# Replacements in a minibinder against plastocyanin

The target is plastocyanin from Betaproteobacteria.

Target sequence: MQRRPFFGLLALPVSAAALLAPRVGAQSRAPHEVTISGMQFMPAELQVQSGETVRWTNQEKRTSHSLLFADQPESERLLPGEHWERRFDQAGDYPYVCGPHPDMKGRILVR

Starting binder sequence: QKYKKYKYKKYYGFYLYLKEKYPELYKRFIKNLSPEQKKKFEKPVAKREDSKELADIFDEEAEKDDELLKAMKEFRQVIA

Backbone model:
Amino acid sequence: MQRRPFFGLLALPVSAAALLAPRVGAQSRAPHEVTISGMQFMPAELQVQSGETVRWTNQEKRTSHSLLFADQPESERLLPGEHWERRFDQAGDYPYVCGPHPDMKGRILVR
Amino acid sequence: QKYKKYKYKKYYGFYLYLKEKYPELYKRFIKNLSPEQKKKFEKPVAKREDSKELADIFDEEAEKDDELLKAMKEFRQVIA
């Protein structure tokens, strides 16, 4: 006597369960935060994953800053209270400085 | 709106905004500039695009003048 497998076509709902794992990350992820204060980037070194965004917020009282990376033009000047964002799509090492204050150094490590 | 066309030449746009909206602050800002610095705000470069030099001139004055800083923040909201 053979038993017919009960394992009919509804094993296919396993495929539907895979469809219920939505792509949460791209639209809903908060950016990584870097604070600019005391003539410093805080943290000075930050590791992120490819496709993630970093947000710099200028928390100085009067001093403006900018983000200068080797691979793009200098950002706009950030007045106190302003922020700037960059999405990092490619893995690599991204050192940067403040344009008007080149001794202010930071680094984004993208995996 | 009238100033949104200066989104990518915001220092020239701000110069015009200040002249129109805050004439006494405009006069103070201009008075603190050298003749060469004043020319740079009025010349074709300022009319076409922002520059590091214009940013540096503004930043120096805004660091010692809270009203100038406040006016620029207001202007940036207008052109956003």

All structures and binding effects described here are predicted by computation and are not experimental results.

## 1. E24K/P35G/R48G

The binder's E24 in helix 2, P35 in helix 3 and R48 in a loop make no lasting contact with the target. Replacing them together is expected to give a much stronger binder, and this variant becomes the best design so far.

The new residues also stay off the target, but contacts shift elsewhere. Binder Y11 now lies against target R77, binder E63 rests on target T63, and binder K73 moves its packing from target L79 to P80. The effect is probably indirect, and this variant cannot assign it to any one replacement.

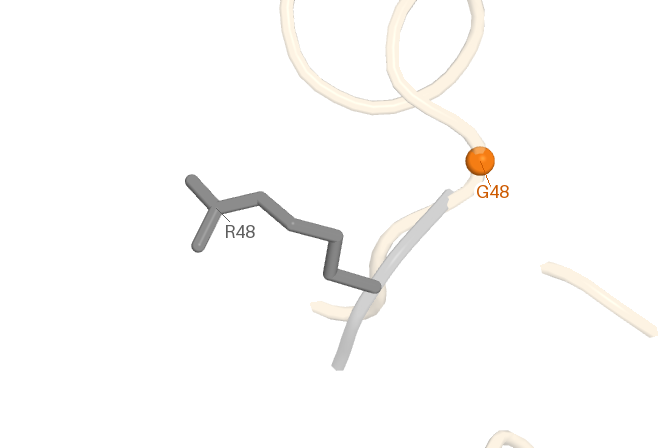
R48G, with the old binder laid onto the new pose and no target residue near enough to draw; close-ups show old side chains in gray, new ones in orange and target residues in blue. Throughout, dashed lines are the polar contacts of just the one model drawn; the text counts only contacts that most of the models share.

## 2. L69H

Binder L69, in helix 5, only grazes target K61, R62 and P80. With histidine here, the design is expected to be a much weaker binder.

H69 settles against target P80, while binder K73 loses its contact with that proline. A polar ring may suit this edge of the site less well than a nonpolar side chain.

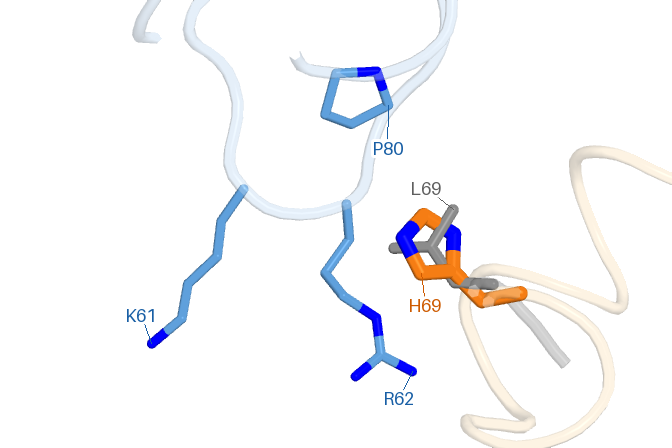
L69H beside target K61, R62 and P80.

## 3. L69E

The same leucine, in light contact with target K61, R62 and P80, becomes glutamate. A far weaker binder is expected.

The variant has no reliable predicted placement on the target, despite the positive charges nearby. Together with the histidine result, this suggests that leucine's nonpolar character matters, perhaps partly for the binder's own packing.

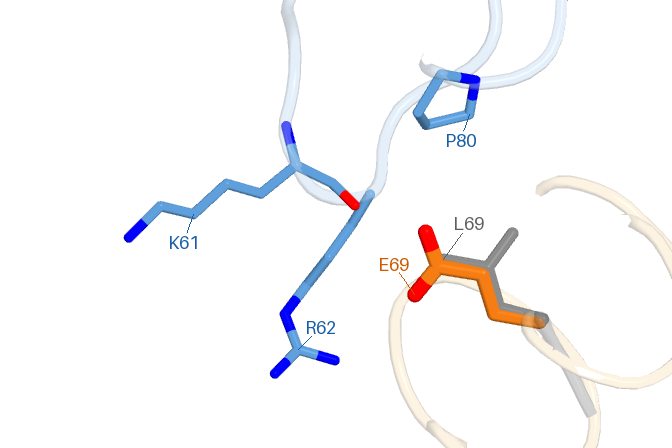
L69E laid onto the earlier pose, with target K61, R62 and P80.

## 4. A55V/E63K/R76W

In binder helix 4, A55 brushes target R77, while E63 lies against target R62 and T63 and hydrogen-bonds to the latter. In helix 5, binder R76 hydrogen-bonds to the target's R77 backbone, rests on L79 and forms a salt bridge with E82. The variant is expected to be a much weaker binder.

Its position on the target is uncertain. Tryptophan cannot form a salt bridge, and lysine brings positive charge toward target R62, but the separate costs are unknown.

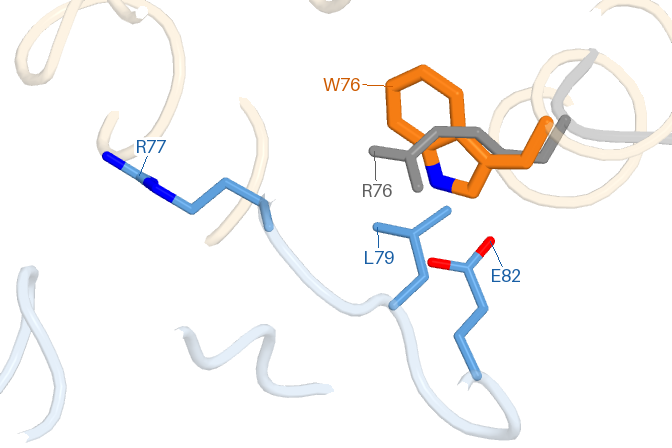
R76W laid onto the earlier pose, with target R77, L79 and E82.

## 5. E63Y

Binder E63, which touches target R62 and hydrogen-bonds to T63, becomes tyrosine. This too is expected to make a much weaker binder.

Y63 lies against target R62 and forms a backbone hydrogen bond with it, but loses T63. A bulky neutral ring probably fits this polar, positively charged loop less well than glutamate.

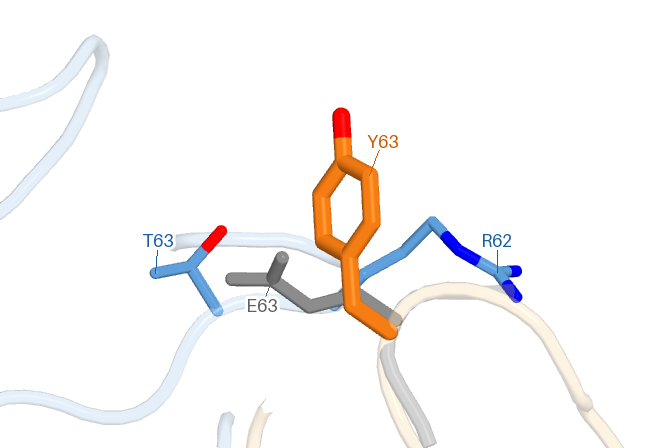
E63Y with target R62 and T63.

## 6. K10A

Binder K10, in helix 1, forms a salt bridge with target E76. Shortened to alanine, it leaves a design expected to be a far weaker binder.

A10 makes no lasting target contact. Since the other contacts remain, the missing charge pair is the likely cause.

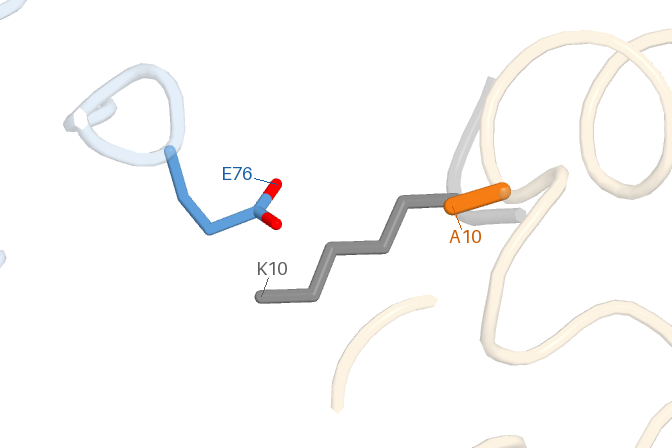
K10A with target E76.

## 7. K9H/D59N/K73R

Binder K9 sits in a loop with no regular target contact. Binder D59, in helix 4, touches target S64 and forms a salt bridge with R77, and binder K73, in helix 5, rests on target P80. The expectation for this combination is a much weaker binder.

H9 stays off the target, and R73 only skims target L79 and P80. N59 hydrogen-bonds to target S64 and touches R77 without a salt bridge. Binder Y11 also loses target R77, and binder E63 loses target R62. The neutralized aspartate is a plausible cause, though not isolated here.

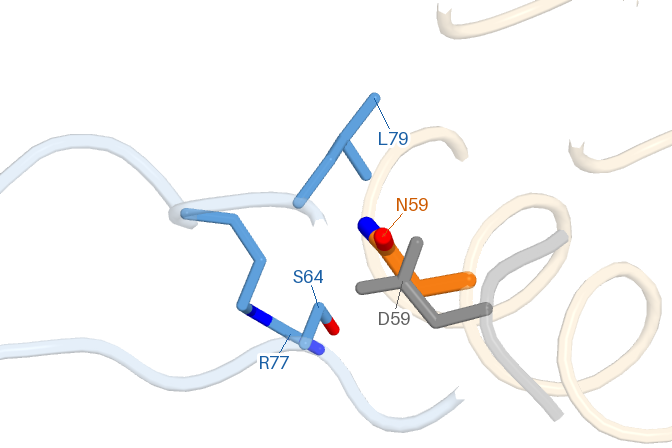
D59N with target S64, R77 and L79.

## 8. G35P

Binder G35, which has no lasting target contact, returns to the starting proline. The result is expected to be a much weaker binder.

P35 is also off the interface, yet binder E63 loses its packing against target R62. Proline restricts the backbone and may alter how helix 3 supports the binding face. This suggests that P35G contributed to the first variant's gain.

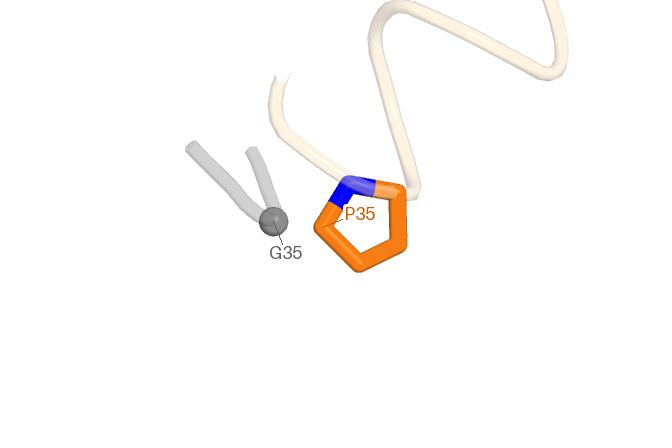
G35P, with no target residue near enough to draw.

## 9. R76T

Threonine replaces binder R76, which engages the target's R77 backbone, L79 and E82. A much weaker binder is the expected outcome.

No dependable bound arrangement emerges. Threonine is short and neutral, so it probably cannot span these residues or replace the charge pairing with target E82.

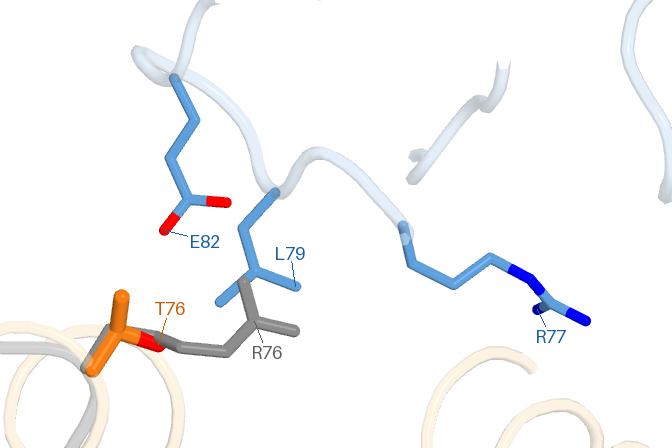
R76T laid onto the earlier pose, with target R77, L79 and E82.

## 10. D59N

Binder D59, which touches target S64 and pairs with R77, now becomes asparagine on its own. The variant is expected to be a far weaker binder.

N59 still touches target R77, but the salt bridge is gone. Binder Y11 and K52 lose contact with that arginine, and binder E63 loses its hydrogen bond to target T63. Because asparagine is close to aspartate in shape, the charge is probably what holds this region together.

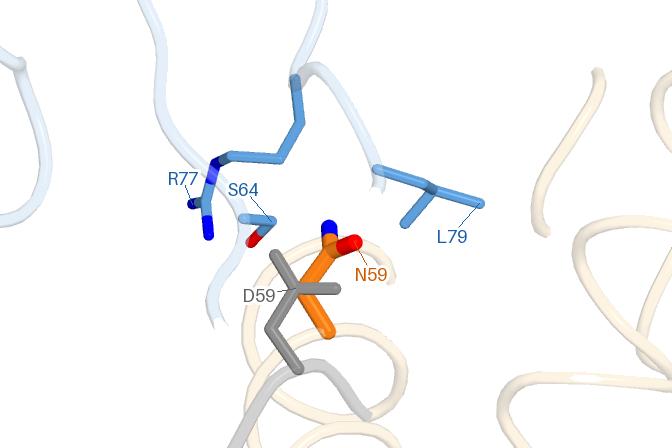
D59N with target S64, R77 and L79.

## 11. M72L

Binder M72, in helix 5, lies against target L79. Leucine here is expected to yield a much weaker binder.

L72 keeps that contact, although binder Y11 loses target R77. The contacts explain little of so large an effect; methionine's flexible, unbranched chain may simply fit better.

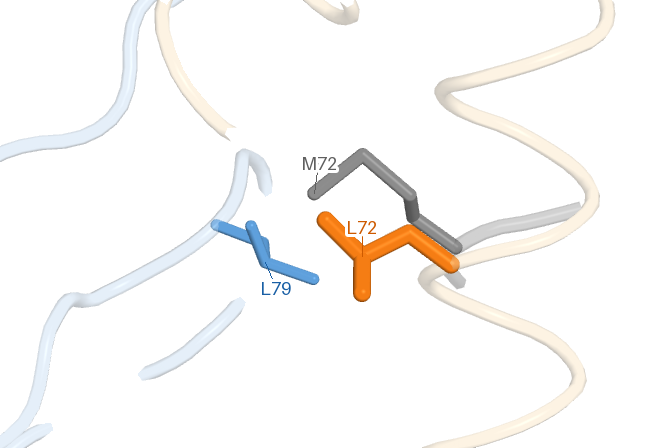
M72L with target L79.

## 12. P44A

Binder P44 lies in helix 3 and makes no lasting target contact. With alanine, the design is expected to be a stronger binder, and it is carried forward as the best design so far.

A44 does not engage the target either, so direct contacts do not explain the gain. Alanine favors helices and restores the backbone NH that proline lacks, which may steady the fold.

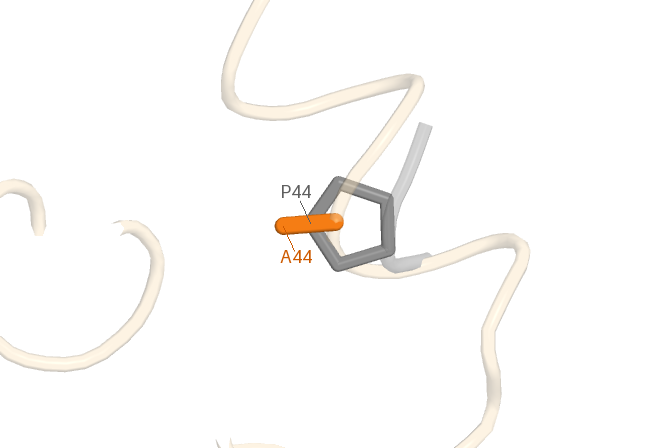
P44A, with no target residue near enough to draw.

## 13. K52D/D59E/R76Y

Binder K52, in helix 4, sits near the like-charged target R77. Binder D59 hydrogen-bonds to target S64 and pairs with R77, while binder R76 engages the target's R77 backbone, L79 and E82. Changing them together is expected to produce a much weaker binder.

The variant cannot be placed reliably. Any benefit from removing the repulsion at binder position 52 is probably outweighed by disturbing the charge pairs at 59 and 76.

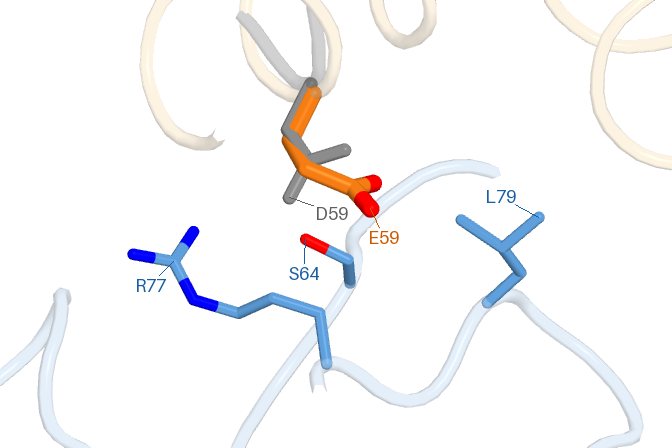
D59E laid onto the earlier pose, with target S64, R77 and L79.

## 14. D66T

Binder D66, in helix 5, forms a salt bridge with target R62. The threonine variant is expected to be about as strong a binder as the best design so far, which is retained.

T66 makes only glancing contact with target R62. The lost salt bridge apparently contributes little, perhaps because water competes for both charges.

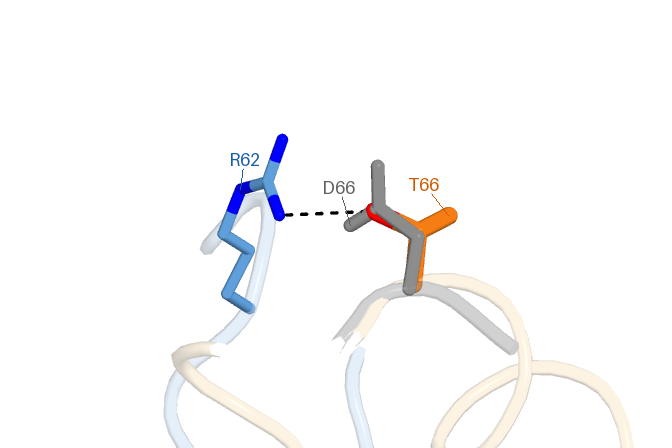
D66T with target R62.

## 15. K10E/Y11M/R76K

Binder K10 pairs with target E76, its neighbor Y11 rests on target R77, and binder R76 reaches the target's R77 backbone, L79 and E82. This variant is expected to be a far weaker binder.

Its binding geometry is unresolved. E10 would face another acid, M11 lacks the aromatic ring, and K76 keeps the charge without arginine's broad hydrogen-bonding group. Any of these could contribute.

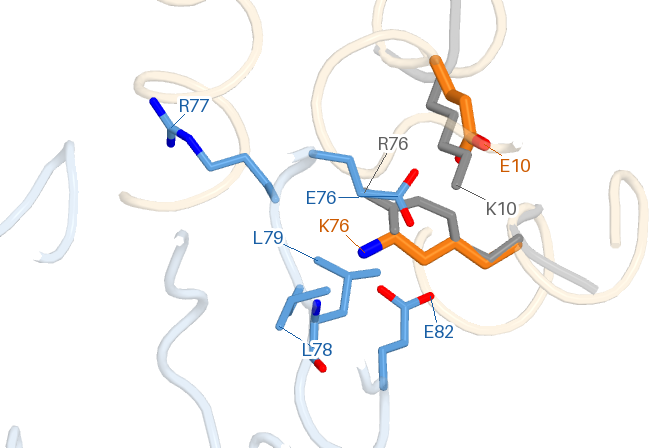
R76K and K10E laid onto the earlier pose, with target E76, R77, L78, L79 and E82.

## 16. D59E

Binder D59, bonded to target S64 and R77, is lengthened to glutamate. A much weaker binder is expected from this replacement.

E59 keeps the hydrogen bond to target S64 but loses the salt bridge, and binder Y11 and A55 both lose target R77. Charge alone seems insufficient: aspartate's length probably places the carboxylate where it can serve both partners.

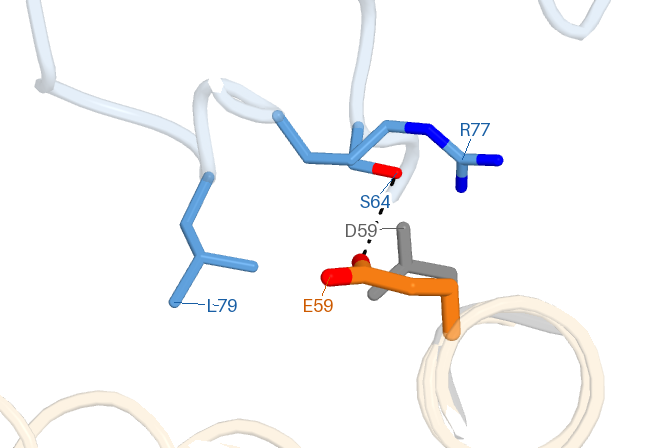
D59E with target S64, R77 and L79.

## 17. D59S/D66K/M72V

Binder D59 links target S64 and R77, binder D66 pairs with target R62, and binder M72 lies against target L79. With these replaced, the design is expected to be a much weaker binder.

No trustworthy complex is predicted. Serine removes a charge that appears essential, lysine may repel target R62, and valine has less reach than methionine. Their effects cannot be separated.

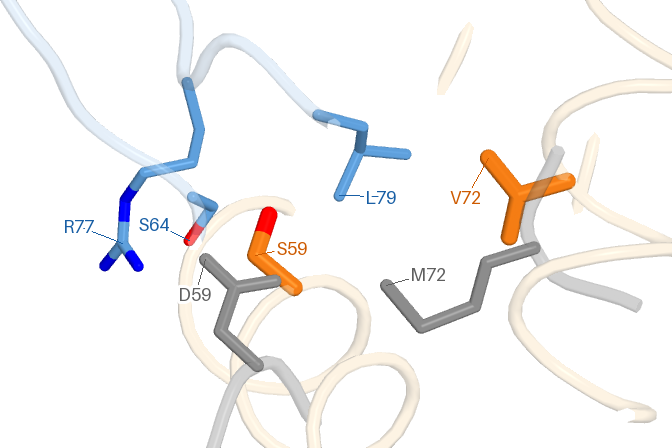
D59S and M72V with target S64, R77 and L79.

## 18. E63H

Binder E63 rests against target T63 and hydrogen-bonds to it. Histidine is expected to make the design a weaker binder.

H63 preserves the hydrogen bond and also touches target R62. Like tyrosine, it gives up the negative charge near that arginine, which may explain the loss. Keeping the bond to target T63 may be why the penalty is smaller.

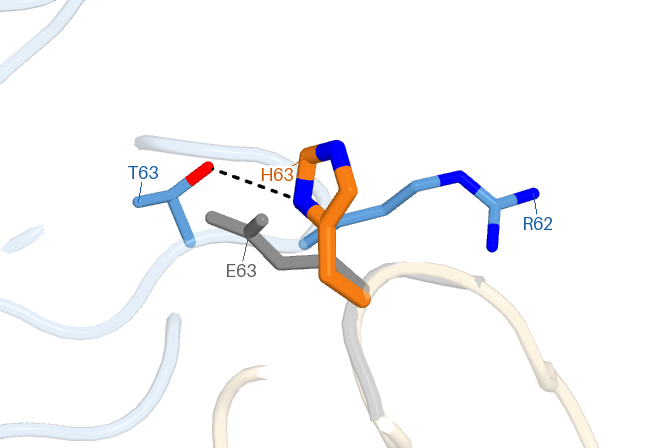
E63H with target R62 and T63.

## 19. D50N/D59L/K73R

Binder D50 lies in a loop without lasting target contact, binder D59 links target S64 and R77, and binder K73 rests on target P80. Together, these replacements are expected to give a far weaker binder.

N50 stays off the target, and R73 gains a hydrogen bond to the target's P80 backbone. L59 touches target R77 but makes no polar bonds, and binder Y11, K52 and A55 all lose that arginine. The pattern resembles other replacements of binder D59, although its share is not isolated.

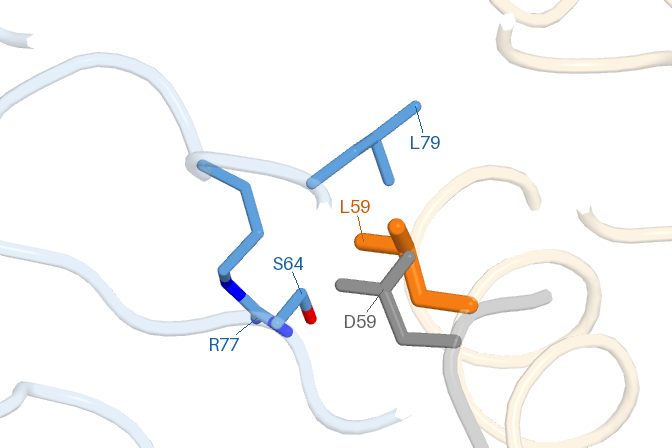
D59L with target S64, R77 and L79.

## The best design and what the target favors

The best design is variant 12, carrying E24K/P35G/P44A/R48G. It is expected to be a much stronger binder than the starting design, and its interface is predicted with confidence.

Final binder sequence: QKYKKYKYKKYYGFYLYLKEKYPKLYKRFIKNLSGEQKKKFEKAVAKGEDSKELADIFDEEAEKDDELLKAMKEFRQVIA

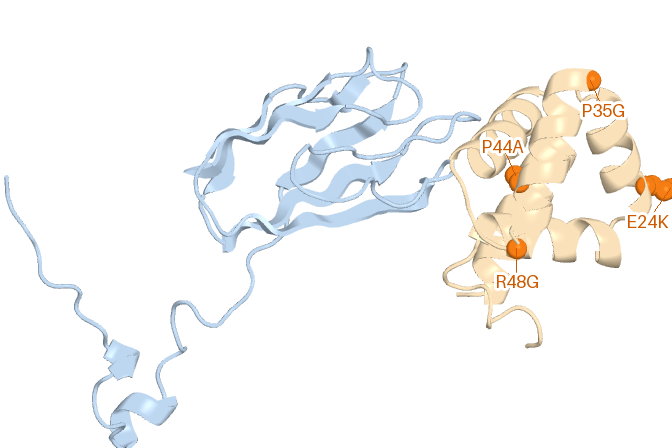
The final complex, with the target pale blue, the binder pale orange and side chains that differ from the start as orange spheres.

The predictions favor a binder built around target R77. Binder D59 pairs with it while hydrogen-bonding to target S64, and neither a neutral amide nor a longer acid substitutes. Binder D56 adds another salt bridge to this arginine, and Y11 and A55 lie against it, though none of these was varied alone.

The target's acids call for positive partners: lysine at binder position 10 for target E76, and arginine at position 76 for target E82. Target L79 and P80 favor nonpolar contact from binder M72 and L69, with K73 alongside. Glutamate is preferred to a ring at binder position 63, beside target T63, whereas position 66 tolerates threonine.

The predictions argue against shortening the binder's side chains at 10 or 76, altering D59, putting polar residues at 69 or swapping M72 for leucine. They also disfavor proline at binder positions 35 and 44 in helix 3: every replacement carried forward lies outside the contact surface.